Designing a minibinder against a Paraburkholderia DUF1488 protein

A binder for this site on the DUF1488 domain-containing protein from Paraburkholderia faces a mixed chemical problem. A loop presents aromatic side chains and exposed backbone, while the neighbouring helices are rich in arginine, with acidic residues scattered nearby. The binder has to cover the nonpolar surfaces without leaving buried polar groups short of partners.

The target sequence is: MEKPEFEPQILASRQGVSFRLVRGQTLVECVITTAALEAHFWLEDRADDLRILRTFRDGYSRIRAIAERKLLAHLGARVELTPDDFGRH

The starting minibinder, 89 residues long, is: SRADEETMREFLRELREALESGEVRTEEQFADFVLDLNDRLQRKFLRENPGRGKSDRFVAKMNRVRNIAEEAEGDLWEIYREFARILLS

In silico complex, binder last:
């Protein structure tokens, strides 16, 4: 199972998990919303911190793949993943 | 729990039926079908079990089979049997 190279962190708002990707020699700051984790990664409503981070780690390979795809398409320095980013197609 | 087990059995039944019918014949079709099935069952689970927590083991299993399907290569029936081992263990 693929693991993040940098420790993921729950945002202070608890509305997402922040993580980092490497792009060449730079770090790209990424966030996946808890709504996306709830919609596509089996996170329950009102999950505690440990459950949120475990769910993120269990889904990391797909989360990273989608984040990398979005980064290429949008050429931005930051990536935010929402439920719509994980739909079919 | 009982809802967890029913969901895993339904996953395997629908995937088996898709393989038997020929709806799923290629690695790409398999990945697409599993991703869609996983999302559909998650929505069904939330609708039928509002406010119910999911076990860490159940969540990990559902995310693991999705991750495997995304990288599916080789004999699709062998991958199905591995899913059965994971989900029914």
């Amino acid at each position: 199972m693929e693991k993040p190279e940098f420790e993921p962190q729950i945002l202070a708002s608890r509305q997402g998990v922040s993580f980092r990707l490497v792009r060449g020699q730079t770090l790209v700051e990424c966030v996946i919303t808890t709504a996306a984790l709830e919609a596509h990664f089996w996170l329950e409503d009102r999950a505690d911190d440990l459950r949120i981070l475990r769910t993120f780690r269990d889904g990391y390979s797909r989360i990273r793949a989608i984040a990398e795809r979005k980064l290429l398409a949008h050429l931005g320095a930051r990536v935010e993943l929402t439920p719509d980013d994980f739909g079919r197609h | 729990s009982r809802a967890d087990e029913e969901t895993m059995r339904e996953f395997l039944r629908e995937l088996r039926e898709a393989l038997e019918s020929g709806e799923v014949r290629t690695e790409e079709q398999f990945a697409d079908f599993v991703l869609d099935l996983n999302d559909r069952l998650q929505r069904k689970f939330l609708r039928e079990n509002p406010g119910r927590g999911k076990s860490d083991r159940f969540v990990a299993k559902m995310n693991r089979v999705r991750n495997i399907a995304e990288e599916a290569e080789g004999d699709l029936w062998e991958i199905y049997r591995e899913f059965a081992r994971i989900l029914l263990s």

Every structure and outcome here is computed, and none is confirmed by experiment. Each candidate adds one mutation to the template, meaning the best design so far, and is compared with it.

How does G53R look for binding? Very promising: predicted binding improves greatly. Gly53, in the binder loop before helix 3, only grazes the target's Glu44. Arginine forms a salt bridge with Glu44 and rests against both it and the target's Arg51. The added contact surface may outweigh the repulsion between the arginines. G53R is carried forward.

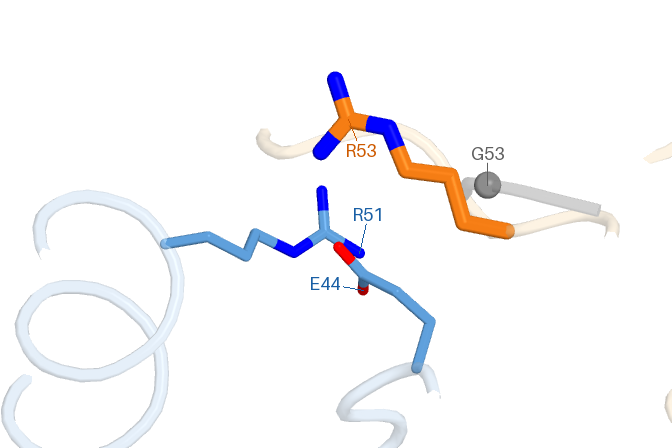
G53R beside target Glu44 and Arg51, with the old side chain gray, the new one orange and target residues blue. Dashes in these pictures mark polar contacts in a single prediction; the text goes by what most predictions agree on, which may be fewer bonds.

Does R66Q make this a better or a worse binder? A better one, by prediction. Arg66 in binder helix 3 lies against the target's Phe41 and Arg62, bringing positive charges together. Glutamine keeps a hydrogen bond to the backbone of target His40 and adds one to Arg62. Relief of the charge repulsion is a likely reason for the gain. R66Q joins the template.

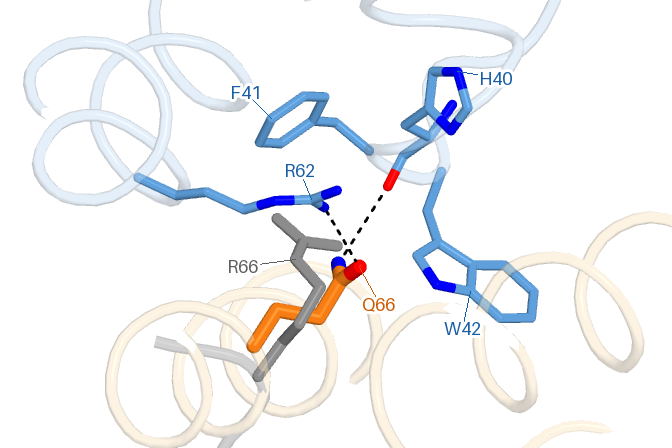
R66Q with target His40, Phe41, Trp42 and Arg62.

Does D32A strengthen binding to the target? No, modelled binding stays about the same. Asp32 in binder helix 2 forms a salt bridge with the target's Arg88, which alanine hardly reaches. That ion pair seems to contribute little, as is common where water competes for the charges. The template keeps Asp32.

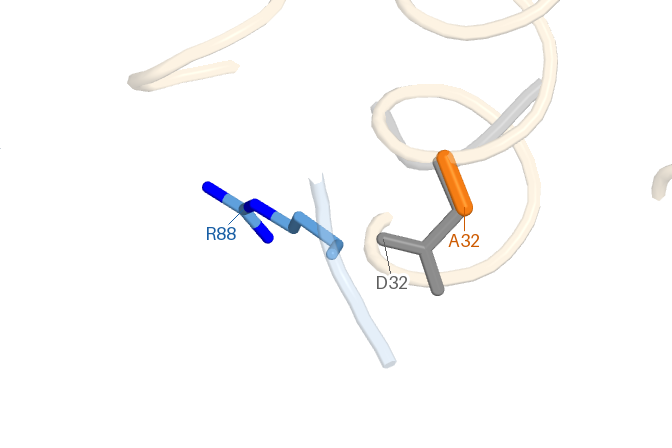
D32A with target Arg88.

Would the N63W candidate outcompete the template for the target? No, it is expected to lose by a wide margin. Asn63 in binder helix 3 hydrogen-bonds to the backbone of target Phe41 and touches target Asp58. Tryptophan still leans on Phe41 but gives up that bond and the Asp58 contact. The lost bond probably matters, and the bulky ring may also disturb its neighbours. Asn63 stays.

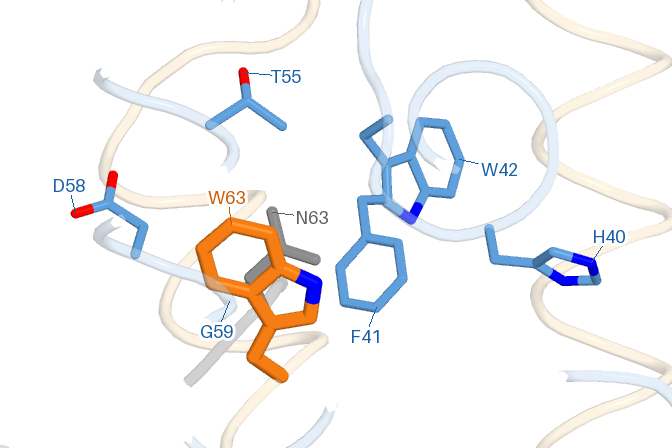
N63W with target residues including Phe41, Trp42 and Asp58.

Suppose F45M is introduced: what happens to binding? Predicted binding stays put. Phe45 in binder helix 2 sits against the target's Trp42, and methionine does likewise, so a flexible nonpolar chain apparently serves as well as a ring. Binder Arg53 loses its salt bridge to target Glu44 at no evident cost. The template is unchanged.

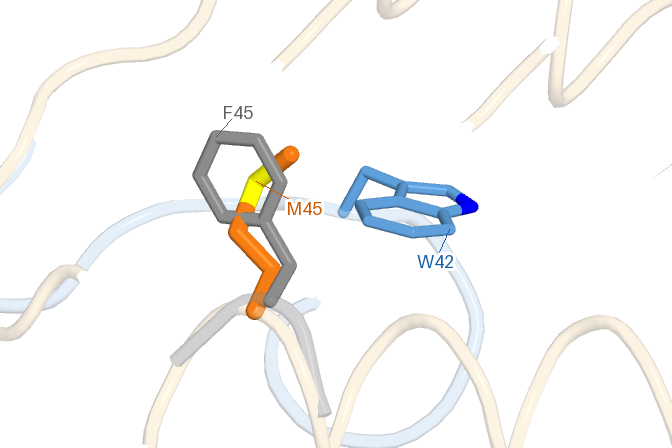
F45M with target Trp42.

How does V59E look for binding? Very poor: computed binding deteriorates sharply. Val59 in binder helix 3 nestles against the target's Trp42. Glutamate keeps that contact and gains a salt bridge to target Arg51 and a hydrogen bond to Thr55, but it also approaches the target's acidic Glu44. Repulsion and the cost of burying a charge beside tryptophan probably exceed those gains. Val59 is retained.

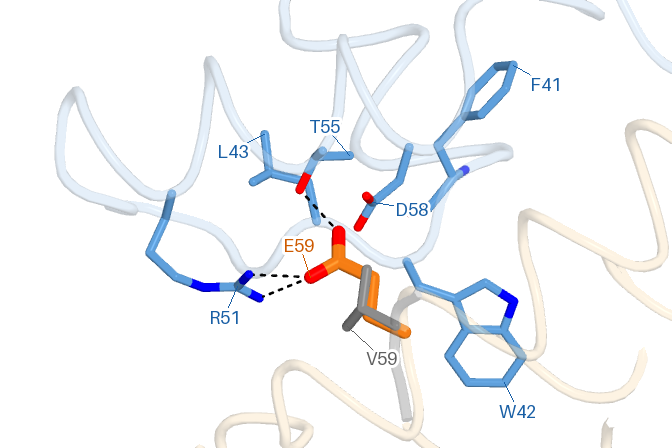
V59E with target residues including Trp42, Arg51 and Thr55.

Is the binder better or worse with N63Q? It is predicted to be worse. Glutamine touches the target's Phe41, Asp58 and Gly59 but lacks asparagine's hydrogen bond to the Phe41 backbone. Tryptophan also loses that bond, which suggests that this position needs an amide at just the reach of asparagine. The template keeps Asn63.

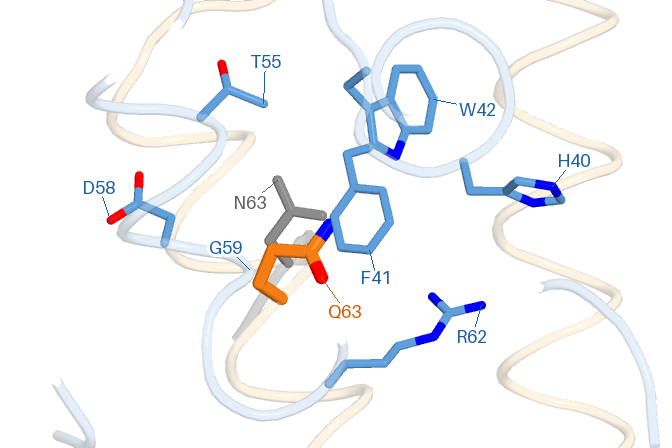
N63Q with target residues including Phe41, Asp58 and Gly59.

Does E70A strengthen binding? No, modelled binding gets weaker. Glu70 in binder helix 3 forms salt bridges with the target's Arg62, Arg69 and Arg88 and lies against its Ala65. Alanine holds no lasting contact with the target, so the decline likely comes from leaving this basic patch unengaged. The mutation is dropped.

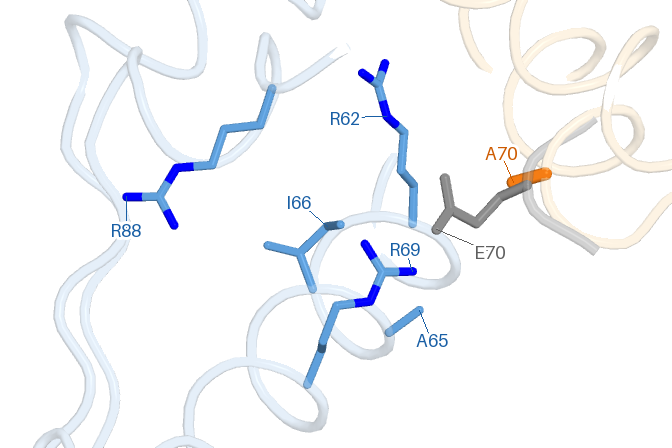
E70A with target Arg62, Ala65, Ile66, Arg69 and Arg88.

Would the N67K candidate outcompete the template? No, the prediction is that it would lose. Asn67 in binder helix 3 hydrogen-bonds to the target backbone at Asp58 and Arg62. Lysine merely lies along target Ser61 and Arg62, while binder Thr7, Val59 and Met62 lose touch with target Trp42. The backbone bonds may help seat the whole helix. Asn67 remains.

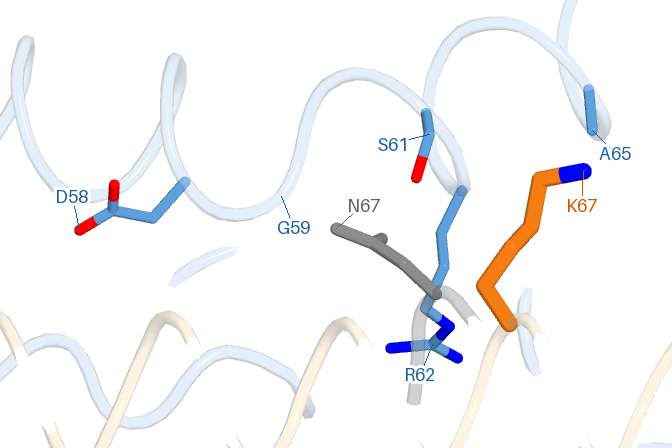
N67K with target Asp58, Gly59, Ser61, Arg62 and Ala65.

What happens to binding if F58I is introduced? Predicted binding decreases. At this position in binder helix 3, both side chains meet the target's Trp42, but with isoleucine, binder Thr7 and Leu41 no longer do. The broad phenyl ring may shape the pocket around the tryptophan better than a smaller, branched chain. Phe58 is kept.

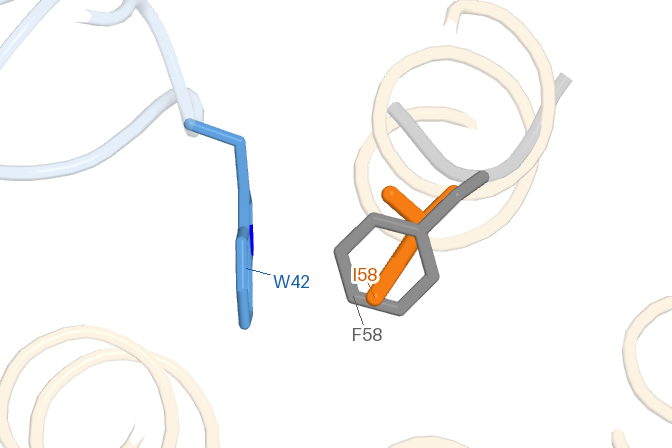
F58I with target Trp42.

How does S55Y look for binding? Very poor, with a large drop in computed binding. Ser55 in the binder loop only brushes the target's Arg51, as does tyrosine. Binder Thr7 slips away from target Trp42, but the contacts do not explain so large a loss. Ser55 stays in the template.

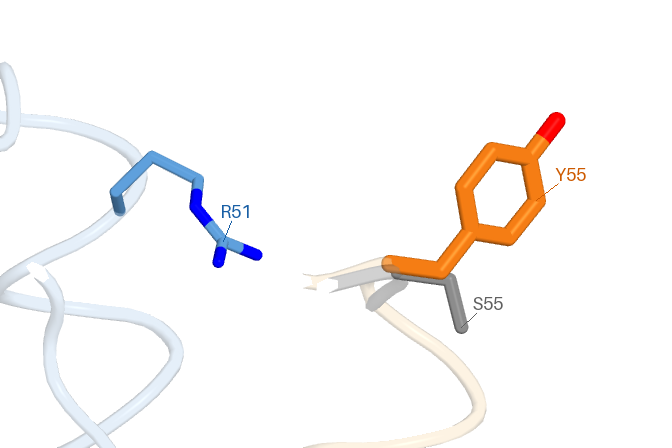
S55Y with target Arg51.

Does Q42L give a better or a worse binder? Neither; the two are predicted to be comparable. Gln42 in binder helix 2 hydrogen-bonds to the target backbone at Ala39 and Trp42. Leucine cannot, but it presses against the target's His40 and Trp42, and this packing may offset the missing bonds. The template keeps Gln42.

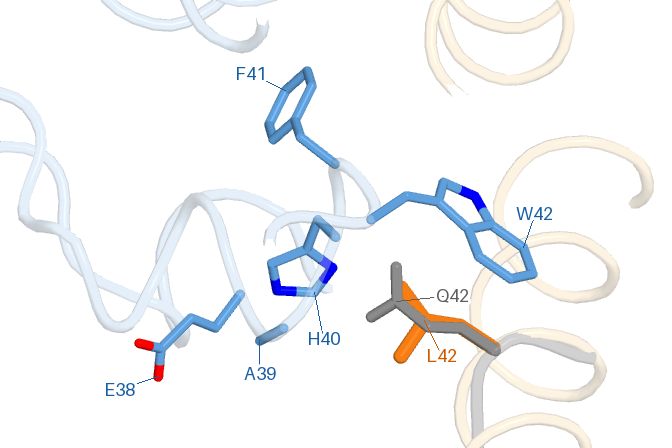
Q42L with target residues including Ala39, His40 and Trp42.

Does D56Q strengthen the hold on the target? No, binding is expected to weaken. Asp56, at the start of binder helix 3, forms salt bridges with the target's Arg51 and Arg54. Glutamine still touches both and hydrogen-bonds to target Arg51 and Asp58, but a neutral amide seems a poor substitute for a negative charge beside these arginines. Asp56 is retained.

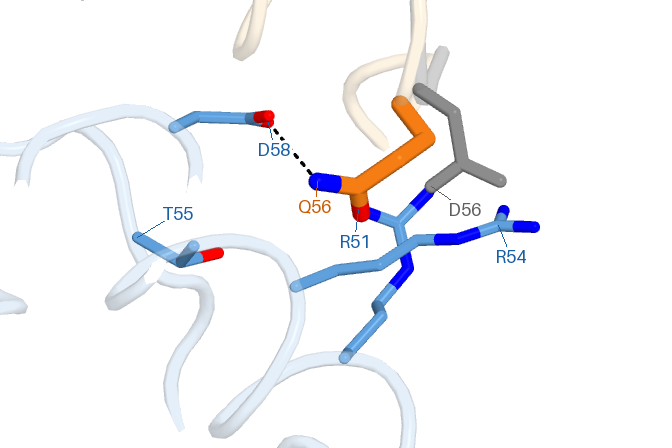
D56Q with target Arg51, Arg54, Thr55 and Asp58.

Would the K54L candidate outcompete the template? Plausibly not; as modelled, they look evenly matched. Lys54 in the binder loop rests on the target's Trp42, and its backbone hydrogen-bonds to target Arg51. Leucine preserves both interactions and also touches target Glu44, so the lysine's charge appears dispensable. The template does not change.

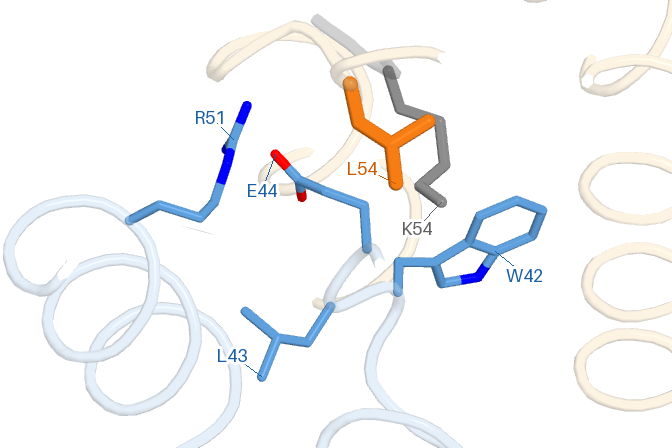
K54L with target Trp42, Leu43, Glu44 and Arg51.

Suppose L35S is introduced: what happens to binding? Predicted binding increases. Leu35 in binder helix 2 lies against the target's Arg62 and Arg88, whereas serine only skims its Arg62 and Gly87. Binder Gln66 trades its hydrogen bonds for packing against Arg62, and binder Asn63 and Glu70 gain contact with target Gly59 and Ile66, respectively. A small polar residue may suit this charged patch and let helix 3 settle. L35S is carried forward.

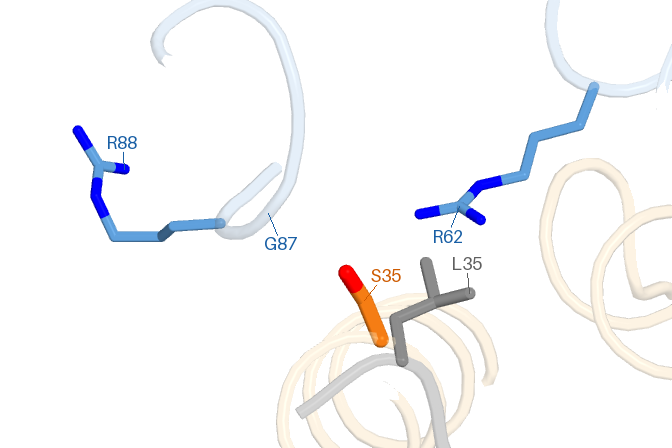
L35S with target Arg62, Gly87 and Arg88.

How does K54P look for binding? Unremarkable, with computed binding essentially unchanged. Proline gives up the lysine's contact with target Trp42 but keeps the backbone hydrogen bond to target Arg51. Together with the leucine result, this suggests that the side chain matters little here. Lys54 stays.

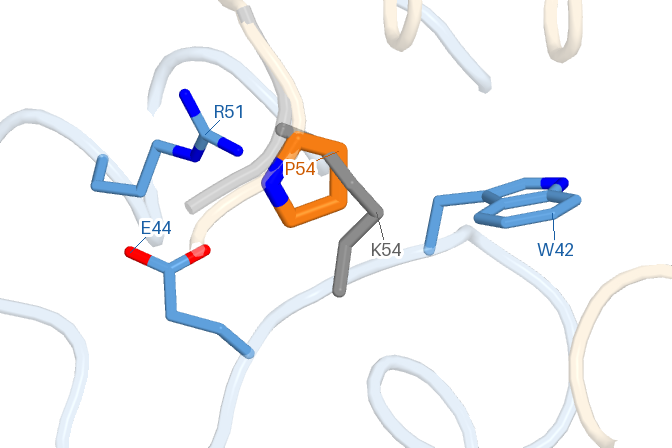
K54P with target Trp42, Glu44 and Arg51.

Does E70W turn this into a better or a worse binder? Neither; predicted binding remains comparable. Glu70's salt bridges to the target's Arg62 and Arg69 disappear, but tryptophan spreads across those arginines and the target's Ala65, Ile66 and His89. Unlike alanine, it probably supplies enough surface contact to replace the charge pairing. The template keeps Glu70.

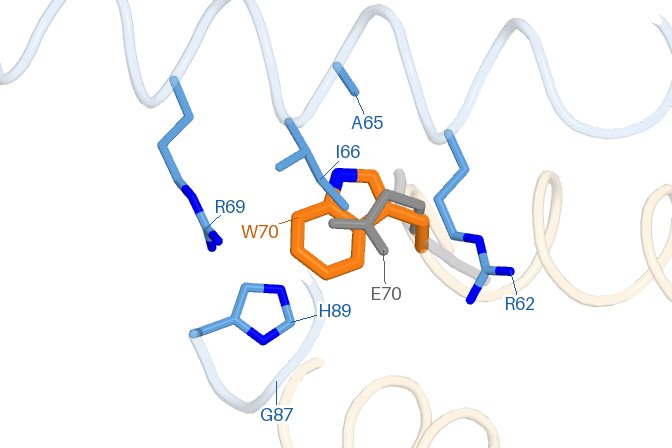
E70W with target residues including Arg62, Ile66, Arg69 and His89.

The best design of the series carries G53R, R66Q and L35S. It is predicted to bind far better than the starting design, and its interface is modelled with confidence.

Its sequence is: SRADEETMREFLRELREALESGEVRTEEQFADFVSDLNDRLQRKFLRENPGRRKSDRFVAKMNRVQNIAEEAEGDLWEIYREFARILLS

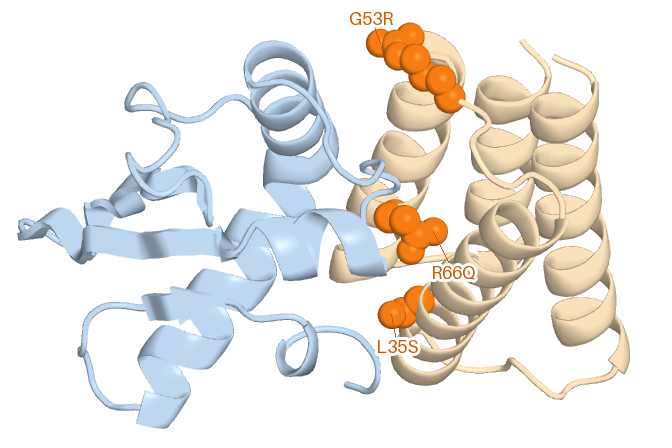
The final complex, with the target pale blue, the binder pale orange and side chains that differ from the start as orange spheres.

The predictions favor a binder that surrounds the target's Trp42 with nonpolar side chains, here Leu41, Phe45, Phe58, Val59 and Met62. Binder position 58 prefers phenylalanine to isoleucine, and position 59 prefers valine to a charged glutamate, while positions 42, 45 and 54 tolerate the replacements tried. Beside this pocket, the short amides of binder Asn63 and Asn67 bond to the target backbone, and longer side chains fare worse.

Facing the target's arginines, the predictions favor an acid at binder position 56 and either glutamate or a broad aromatic ring at 70. They also favor neutral glutamine at 66, small polar serine at 35 and arginine over glycine at 53, although the best design no longer shows that arginine's salt bridge. The things to avoid are positive charge beside target Arg62, a charge inside the tryptophan pocket, lost backbone bonds at binder positions 63 and 67, a side chain too short to reach the target at 70, and tyrosine in place of Ser55.